Mutating a minibinder against a mycothiol-dependent enzyme

The target is a maleylpyruvate isomerase family mycothiol-dependent enzyme from Acidimicrobiia.

Target sequence: MKNPIGEANENEIDSRRGLTGAQVLAEWNAIAAARLNTLRTADDAYFDVPAMTPTGPGTVADFLHIRVLDCWVHEQDMRRAVGRPGHLSGPAAEHTIDRLIRTIPIVVGKRAGTPDGNSVVIDITGGVQRHIICSVAGGRASLTDVEPEAPLARLTMDTETFLVLATGRRAPGTMLGSVELAGDVAVGNKIVTTLNMMI

Starting binder: MSKKEEFEKLLEELSIEEVDELPEKSLEFALNYLAYSIKYDDPKNPEKALELAEKFWEWLKENGDVDPEEPRFGYVVV

The two are predicted to dock like this:
Amino acid sequence: MKNPIGEANENEIDSRRGLTGAQVLAEWNAIAAARLNTLRTADDAYFDVPAMTPTGPGTVADFLHIRVLDCWVHEQDMRRAVGRPGHLSGPAAEHTIDRLIRTIPIVVGKRAGTPDGNSVVIDITGGVQRHIICSVAGGRASLTDVEPEAPLARLTMDTETFLVLATGRRAPGTMLGSVELAGDVAVGNKIVTTLNMMI
Amino acid sequence: MSKKEEFEKLLEELSIEEVDELPEKSLEFALNYLAYSIKYDDPKNPEKALELAEKFWEWLKENGDVDPEEPRFGYVVV
């Protein structure tokens, strides 16, 4: 079953298929400018107002954090489509990568079935560099700062590879050559093939 | 840093200016990005954004792989 946001988007897309790229850019710029103006004129209390977000109840700030992720991922889609890579570093990139990292415990623990008592290390290189340690204890996976002596598996990939895998932009089988695996290769492969938590 | 300053910093650097030449193969991606912005980022219709977010959350609970104990960590919103 298709999600309701994707269905609603088709109407907006269909109504604009006659526009030029310049017209699409102009409309987007107008919306972005209006949004920034609204944020600049708001007081800090505005961001704490309760709001429904696509991932459940939260605040306006919670909603906006999701919007930053969404916008940056779409920017990367366009950059990839036109062959103009960039903006793989900086605040929006770091924010988005850190938000995607929050799903790692479900991937390592539930999807990959990493056995209790083990850890997995994921190193993201390139524009956003992160050293991610996920430990499974008490039947649950969690992120930790405690370096394991002998992780069950280690994965190394650059920022764009992590982005593409975590957002489902390519079939993960085509991406296995972009991930360096060490240790238990079966666990590592399972993590790669189930990394996408986007719908 | 105040939350206003945080979000200004994060949102100000978002841009599609690197794609000001929108060849045909990129236009579909640009239209898709615009569609999300019209629905979620237009300050003239903030209630619509919240309504759509609620509809998506209800759909996600029915159709997503939601961990009952940690649902916010199990999903990334498009």
């Amino acid at each position: 079953m298709k999600n309701p946001i994707g269905e609603a988007n088709e109407n907006e897309i269909d109504s604009r298929r006659g526009l030029t790229g310049a017209q699409v850019l102009a409309e987007w710029n107008a919306i972005a400018a209006a949004r920034l103006n609204t944020l600049r004129t708001a007081d800090d209390a505005y961001f704490d107002v309760p709001a429904m977000t696509p991932t459940g109840p939260g605040t306006v700030a919670d909603f906006l954090h999701i919007r930053v992720l969404d916008c940056w991922v779409h920017e990367q889609d366009m950059r990839r489509a036109v062959g103009r890579p960039g903006h793989l570093s900086g605040p929006a990139a770091e924010h988005t990568i850190d938000r995607l990292i929050r799903t790692i415990p479900i991937v390592v623990g539930k999807r990959a079935g990493t056995p209790d008592g083990n850890s997995v290390v994921i190193d993201i290189t390139g524009g956003v560099q992160r050293h991610i340690i996920c430990s499974v204890a008490g039947g649950r996976a969690s992120l930790t700062d405690v370096e394991p002596e002998a992780p069950l598996a280690r994965l190394t990939m650059d920022t764009e590879t992590f982005l593409v895998l975590a957002t489902g932009r390519r079939a993960p089988g085509t991406m296995l050559g972009s991930v360096e695996l060490a240790g238990d290769v079966a666990v590592g492969n399972k993590i790669v093939t189930t990394l996408n938590m986007m719908i | 840093m105040s939350k206003k300053e945080e979000f200004e910093k994060l949102l100000e650097e978002l841009s599609i200016e690197e794609v000001d030449e929108l060849p045909e193969k990129s236009l579909e991606f640009a239209l898709n990005y615009l569609a999300y912005s019209i629905k979620y980022d237009d300050p003239k219709n903030p209630e619509k954004a919240l309504e759509l977010a609620e509809k998506f959350w209800e759909w996600l609970k029915e159709n997503g792989d939601v961990d009952p104990e940690e649902p916010r960590f199990g999903y990334v919103v498009v």

Every structure and outcome here is a computer prediction, and no binding has been measured.

1. Problem: Binder Asp41 forms salt bridges with target Arg35 and Arg67, while Ala53 rests against target Met52, Thr53 and Pro54. How does D41N/A53V compare with the starting binder? Solution: It ranks lower and cannot be placed reliably on the target, so the start remains the parent sequence. Lost charge or crowding by valine could be responsible.

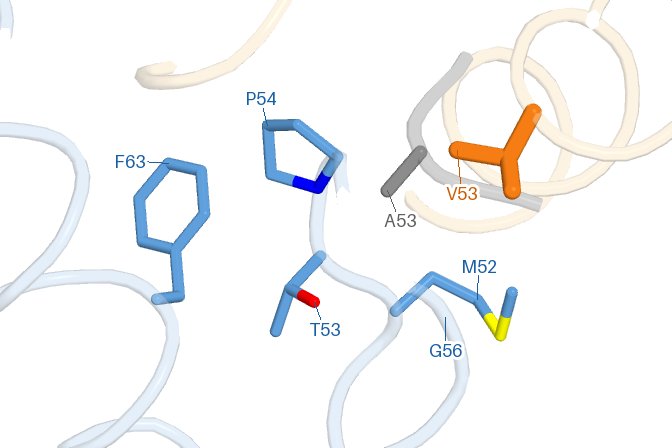
A53V near target Met52, Thr53 and Pro54, with the old side chain gray, the new one orange and target residues blue. Here and below, any dashes link polar atoms that lie close in one sampled model; the text counts only contacts that most of the models share.

2. Problem: Binder Lys25 grazes target Ala81, Lys55 grazes target Pro4, and Glu69 has no lasting partner. What does K25M/K55F/E69W do? Solution: The candidate is predicted to be deleterious, with an uncertain binding mode, and is dropped. The old contacts explain little, though replacing exposed charges with hydrophobic groups may destabilize the binder.

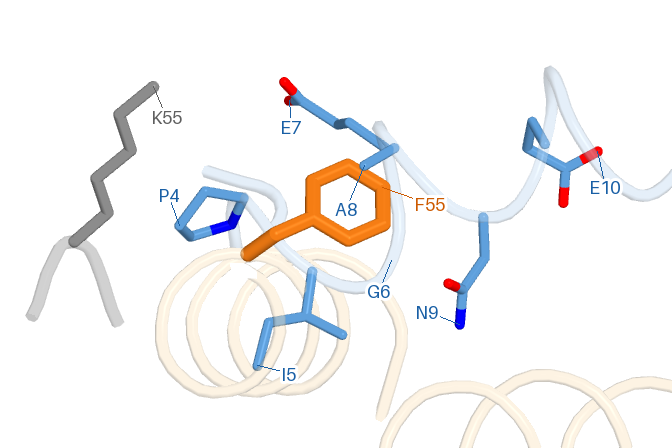
K55F overlaid on the earlier pose, beside target residues Pro4 through Glu10.

3. Problem: Binder Val19 lies against target Met78, and Leu50 against target Ala51. How does V19I/L50M fare? Solution: It scores above the parent sequence and replaces it. Ile19 keeps target Met78 and reaches Arg79 and Val82, while Met50 still meets Ala51. The longer isoleucine plausibly fills this patch better, although neither mutation is tested alone.

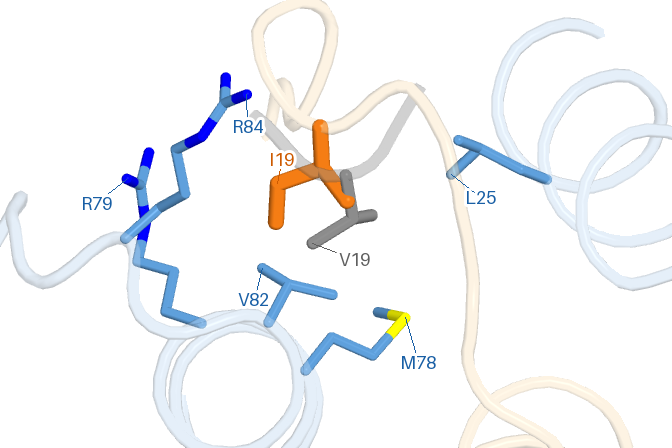
V19I with target Leu25, Met78, Arg79, Val82 and Arg84.

4. Problem: Binder Leu52 sits against target Pro4, Ile5 and Ala8, and Glu70 pairs with target Arg140. What follows from L52F/E70K? Solution: This candidate ranks lower, yields no trustworthy complex and is set aside. Phenylalanine may be too bulky for the leucine's place, and lysine would bring a positive charge toward an arginine.

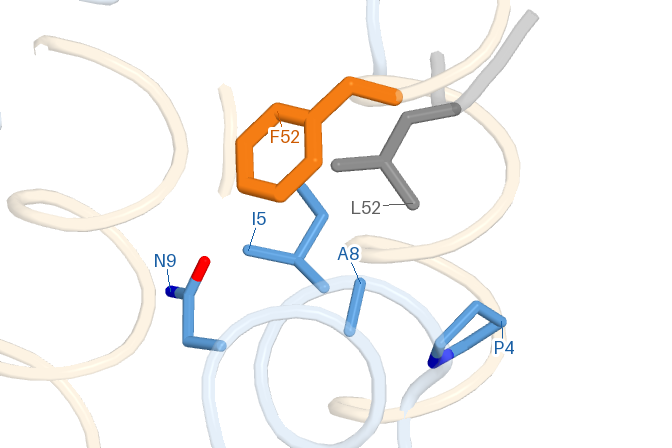
L52F overlaid on the earlier pose, with target Pro4, Ile5, Ala8 and Asn9.

5. Problem: Binder Tyr36 contacts target Ile5 and Arg67, and Asp41 is salt-bridged to that same arginine. Where does Y36Q/D41Y rank? Solution: It is predicted to be neutral, and the parent sequence stays. Gln36 only brushes target Asn9, Arg67, Asp70 and His74, while Tyr41 leans on Arg35. New salt bridging between binder Asp20 and target Arg84 may compensate, but neither original side chain looks indispensable.

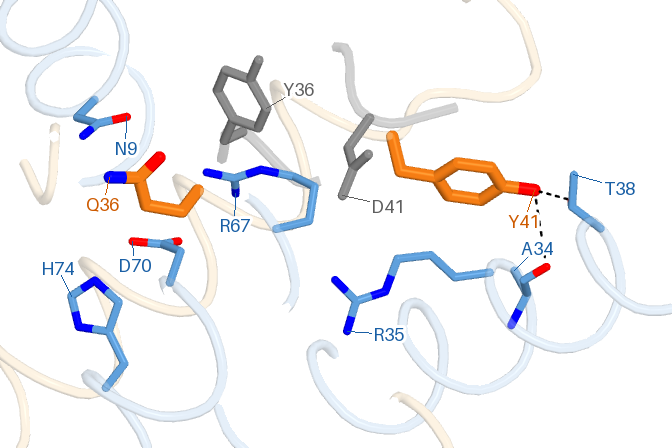
Y36Q/D41Y with target Asn9, Arg35, Arg67, Asp70 and His74.

6. Problem: Binder Phe29 touches target Asp77, and Gly74, in the terminal loop, skims target Leu69, Arg99, Leu100 and Thr103. What is the effect of F29I/G74I? Solution: The pair is predicted to be beneficial and is carried forward. Ile29 makes only light contact, but Ile74 settles against target Leu69, Arg99, Leu100 and Met198. Covering a largely nonpolar patch where glycine offers no side chain is a likely contribution.

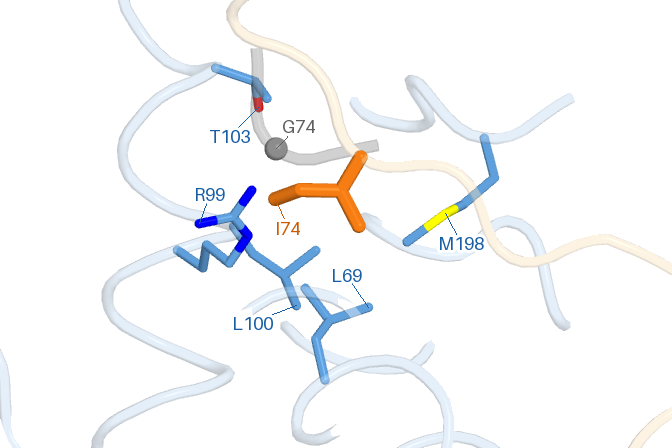
G74I with target Leu69, Arg99, Leu100, Thr103 and Met198.

7. Problem: Binder Glu8 lies on target Leu36 and forms a salt bridge with Arg40, while Ala49 touches target Phe63. How does E8R/A49L compare? Solution: It scores far below the parent sequence and is discarded. Arg8 makes no consistent contact, whereas Leu49 still meets target Phe63. Repulsion from target Arg40 is a reasonable suspect, though the larger leucine may also strain the fit.

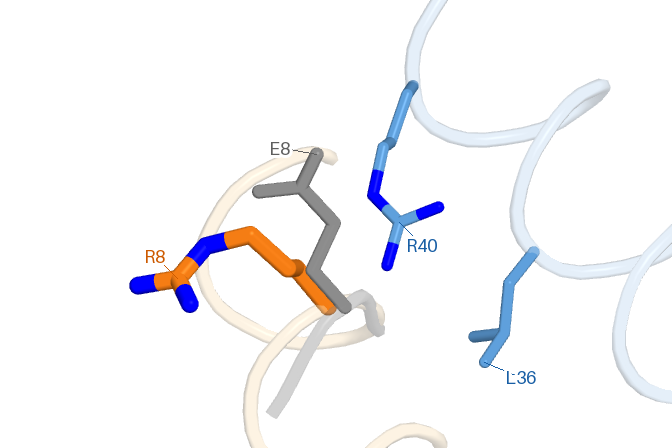
E8R with target Leu36 and Arg40.

8. Problem: Binder Glu13 hydrogen-bonds to target His87 and the backbone of Ala92, and Ile19 contacts target Arg79 and Val82. What happens with E13T/I19T? Solution: The candidate ranks much lower and is not kept. Thr13 retains a backbone hydrogen bond to target His87 but loses Ala92, and Thr19 merely grazes Arg84. Threonine seems too short to replace the glutamate and too small and polar to replace the isoleucine.

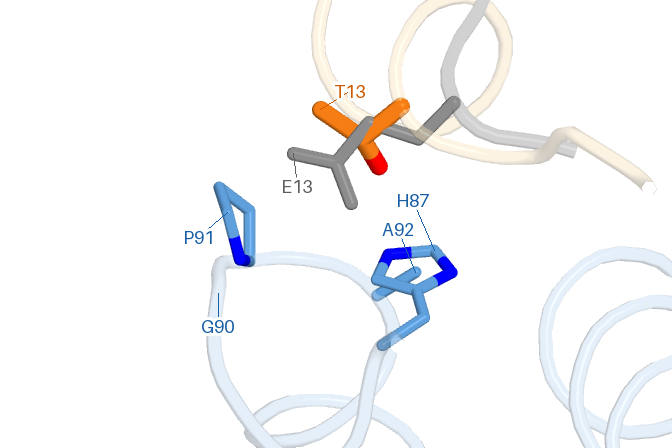
E13T with target His87, Gly90, Pro91 and Ala92.

9. Problem: Binder Glu12 pairs with target Arg40, Ser37 hydrogen-bonds to target Trp28, and Ile38 rests on target Arg16 and Glu27. How does E12Q/S37I/I38Q fare? Solution: It is predicted to be strongly deleterious, with no dependable placement, and the parent sequence stands. The mutations remove a charge, a hydroxyl and a hydrophobic side chain together, so the cause cannot be singled out.

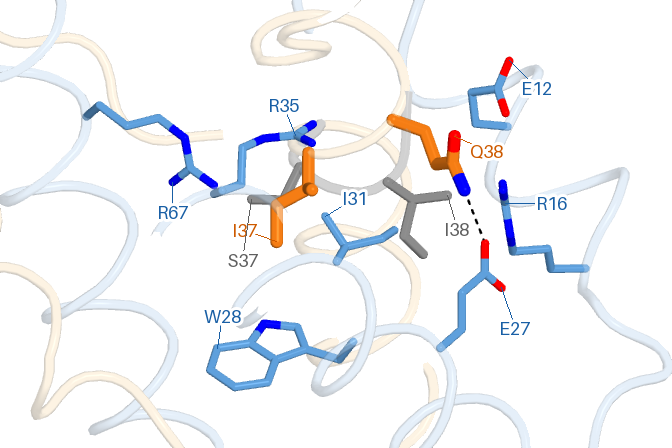
S37I/I38Q with target Arg16, Glu27, Trp28 and Ile31.

10. Problem: Binder Phe7 nestles among target Phe47, Ala61, Leu64 and His65. Ile16 contacts target Leu25, Trp28, Glu75 and Met78. What does F7Y/I16Y do? Solution: It scores far below the parent sequence and is dropped, its docking left unresolved. The hydroxyl of Tyr7 may find no room or partner in a mostly nonpolar pocket, and Tyr16 may crowd its neighbors.

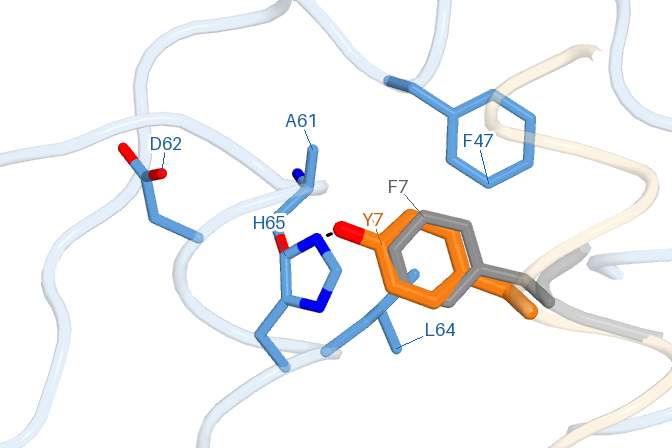
F7Y with target Phe47, Ala61, Asp62, Leu64 and His65.

11. Problem: In the binder's third helix, Asn32 touches target Ile13, Tyr36 contacts target Ile5 and Arg67, and Lys39 pairs with target Glu12. Where does N32K/Y36S/K39L rank? Solution: It ranks higher and becomes the parent sequence. Lys32 stays on target Ile13, Ser36 hydrogen-bonds to Asp70, and Leu39 spreads over Ala8, Asn9 and Glu12. Glutamine at 36 made only glancing contacts, so serine may fit this polar spot better, while leucine's packing may offset the lost salt bridge.

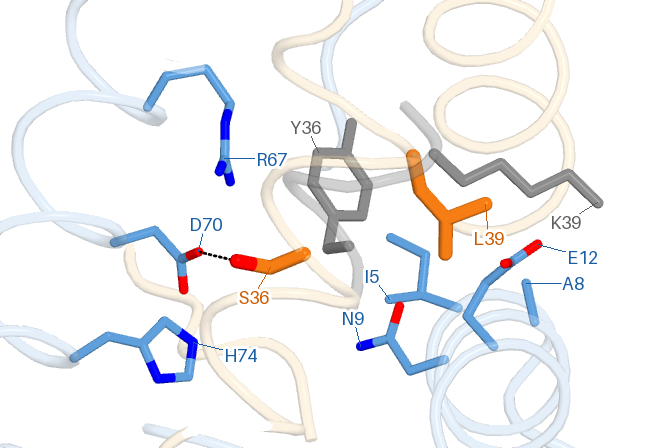
Y36S/K39L with target Ala8, Asn9, Glu12, Arg67 and Asp70.

12. Problem: Binder Ala53 lies against target Met52, Thr53 and Pro54, and Pro71 just reaches target Thr55. What follows from A53L/P71R? Solution: The candidate ranks far lower and is set aside. Neither new residue holds a contact, and binder Ile19, Leu22 and Leu27 lose contacts too. Both candidates that enlarge Ala53 score below their parents, suggesting that there is little room here.

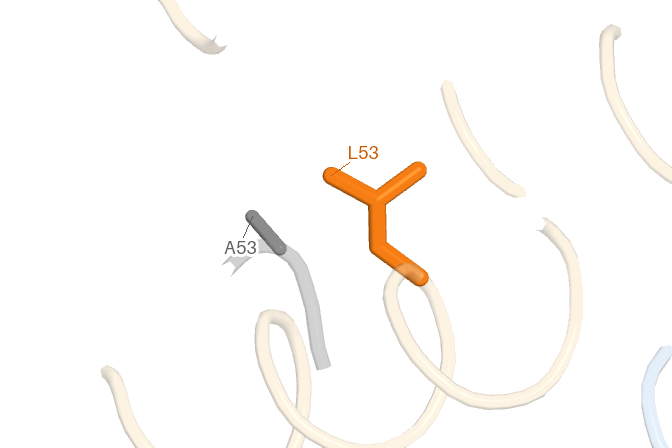
A53L with the earlier binder overlaid on the new pose, where no target residue is near enough to be drawn.

13. Problem: Binder Asp42 brushes target Ile31, Glu54 touches target Met52, and Ile74 now rests on target Arg99. How does D42H/E54I/I74F compare? Solution: It is predicted to be deleterious and is not adopted. His42 gains target Ala34, Arg35 and a hydrogen bond to Thr38, and Ile54 keeps Met52, but Phe74 only skims Thr55 and Met197. The ring may fit less well than isoleucine, and the new contacts at 42 do not rescue the candidate.

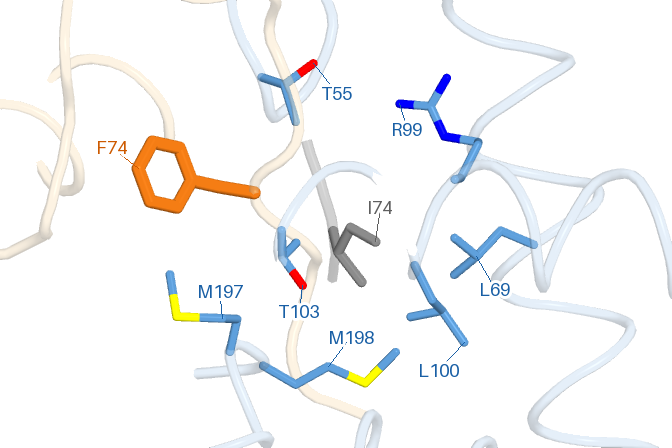
I74F with target Thr55, Leu69, Arg99, Met197 and Met198.

14. Problem: Binder Pro23 grazes target Val82. Tyr33 lies among target Trp28, Cys71, His74, Glu75 and Met78, hydrogen-bonding to the Cys71 backbone, and Trp57 covers target Thr55, Gly56 and Pro57. What is the effect of P23M/Y33F/W57Q? Solution: It scores above the parent sequence and takes its place. Met23 reaches target Trp28 and Met78, Phe33 keeps most of the ring's contacts, and Gln57 hydrogen-bonds to the Pro54 backbone. Added packing around target Trp28 may contribute. Neither the Tyr33 hydroxyl nor the salt bridge from binder Glu8, also lost here, appears essential.

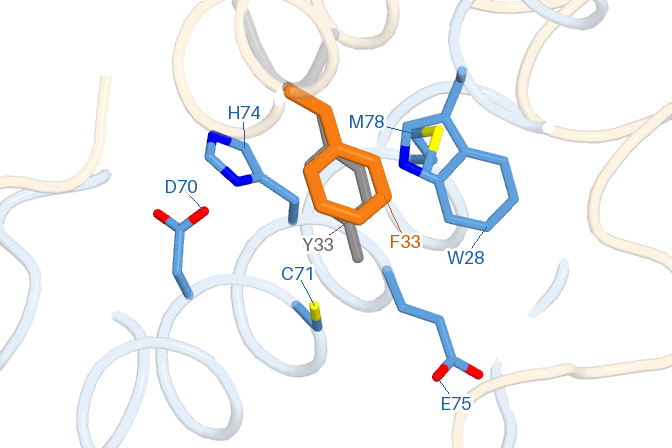
Y33F with target Trp28, Cys71, His74, Glu75 and Met78.

15. Problem: Binder Phe7 occupies its pocket beside target Phe47, Glu18 pairs with target Arg79 and Arg84, and Gln57 bonds to the target Pro54 backbone. How does F7S/E18I/Q57E fare? Solution: The prediction is strongly deleterious, so the parent sequence is retained. Ser7 keeps only target Phe47, Ile18 touches Glu75 and Arg79 without salt bridges, and Glu57 loses the hydrogen bond, probably because it lacks glutamine's donor group. Any could matter, but alongside the tyrosine result, this suggests that position 7 prefers a large, wholly nonpolar ring.

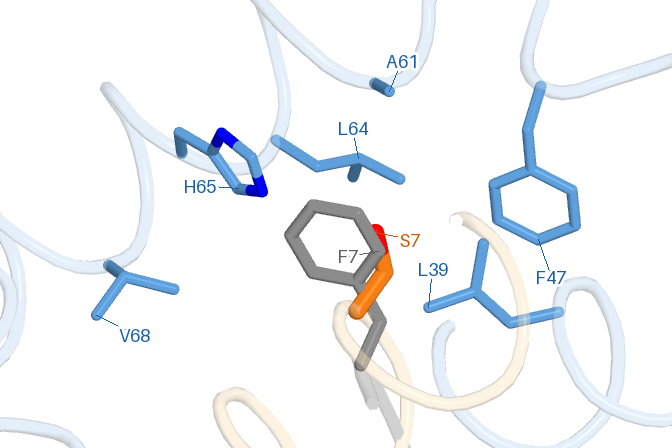
F7S with target Leu39, Phe47, Ala61, Leu64, His65 and Val68.

16. Problem: Binder Ile38 contacts target Arg16, and Pro71 lightly touches target Ile106. What does I38V/P71R do? Solution: The pair is predicted to be beneficial and is kept. Val38 meets target Ile31, a good hydrophobic match, while Arg71 only brushes Thr55. Binder Glu69 and Glu70 gain salt bridges to target Arg140 and Arg111, perhaps through a shift in their loop. Since P71R is tolerated here, A53L becomes the likelier cause of the drop in candidate 12.

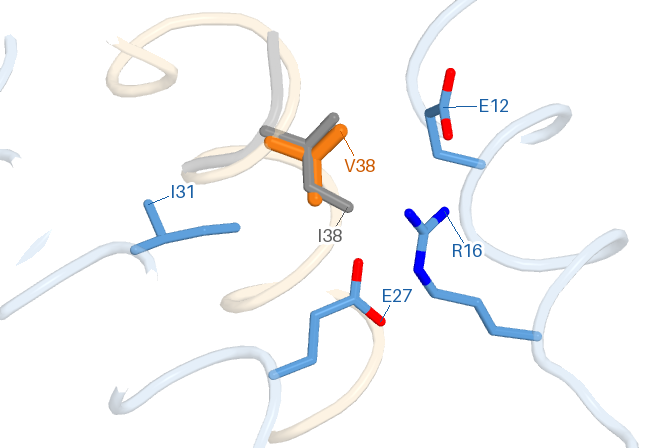
I38V with target Glu12, Arg16, Glu27 and Ile31.

Candidate 16 is the best design overall, ranking far higher than the start with a confidently predicted interface.

Final binder: MSKKEEFEKLLEELSIEEIDELMEKSLEIALKFLASSVLYDDPKNPEKAMELAEKFQEWLKENGDVDPEERRFIYVVV

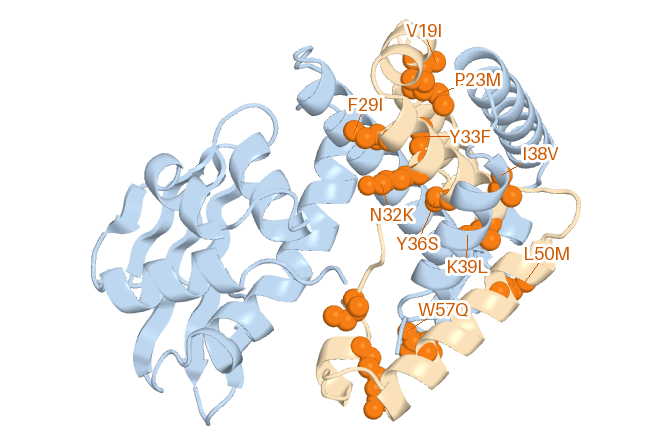
The final complex, with the target pale blue, the binder pale orange and side chains that differ from the start as orange spheres.

What does this target want from a binder? Because the mutations come in groups, the preferences at individual positions are inferences. The predictions favor hydrophobic side chains of the appropriate size: Phe7 in the pocket of target Phe47, Ala61, Leu64 and His65; Ile19, Met23 and Phe33 around target Trp28; Val38 against target Ile31; Leu39 and Leu52 near target Ala8; and an aliphatic residue at 74. Position 53 seems to need a side chain as small as alanine.

Among polar groups, the predictions favor Glu13 reaching target His87 and Ala92, Ser36 at target Asp70, Ser37 at target Trp28, and Gln57 at the target Pro54 backbone. Acidic residues at 18, 69 and 70 complement target arginines. The predictions disfavor positive charges at 8 and 70, tyrosine or serine at 7, threonine at 13 and 19, extra bulk at 16, 52, 53 and 74, and hydrophobic replacements for the charged residues at 25, 55 and 69.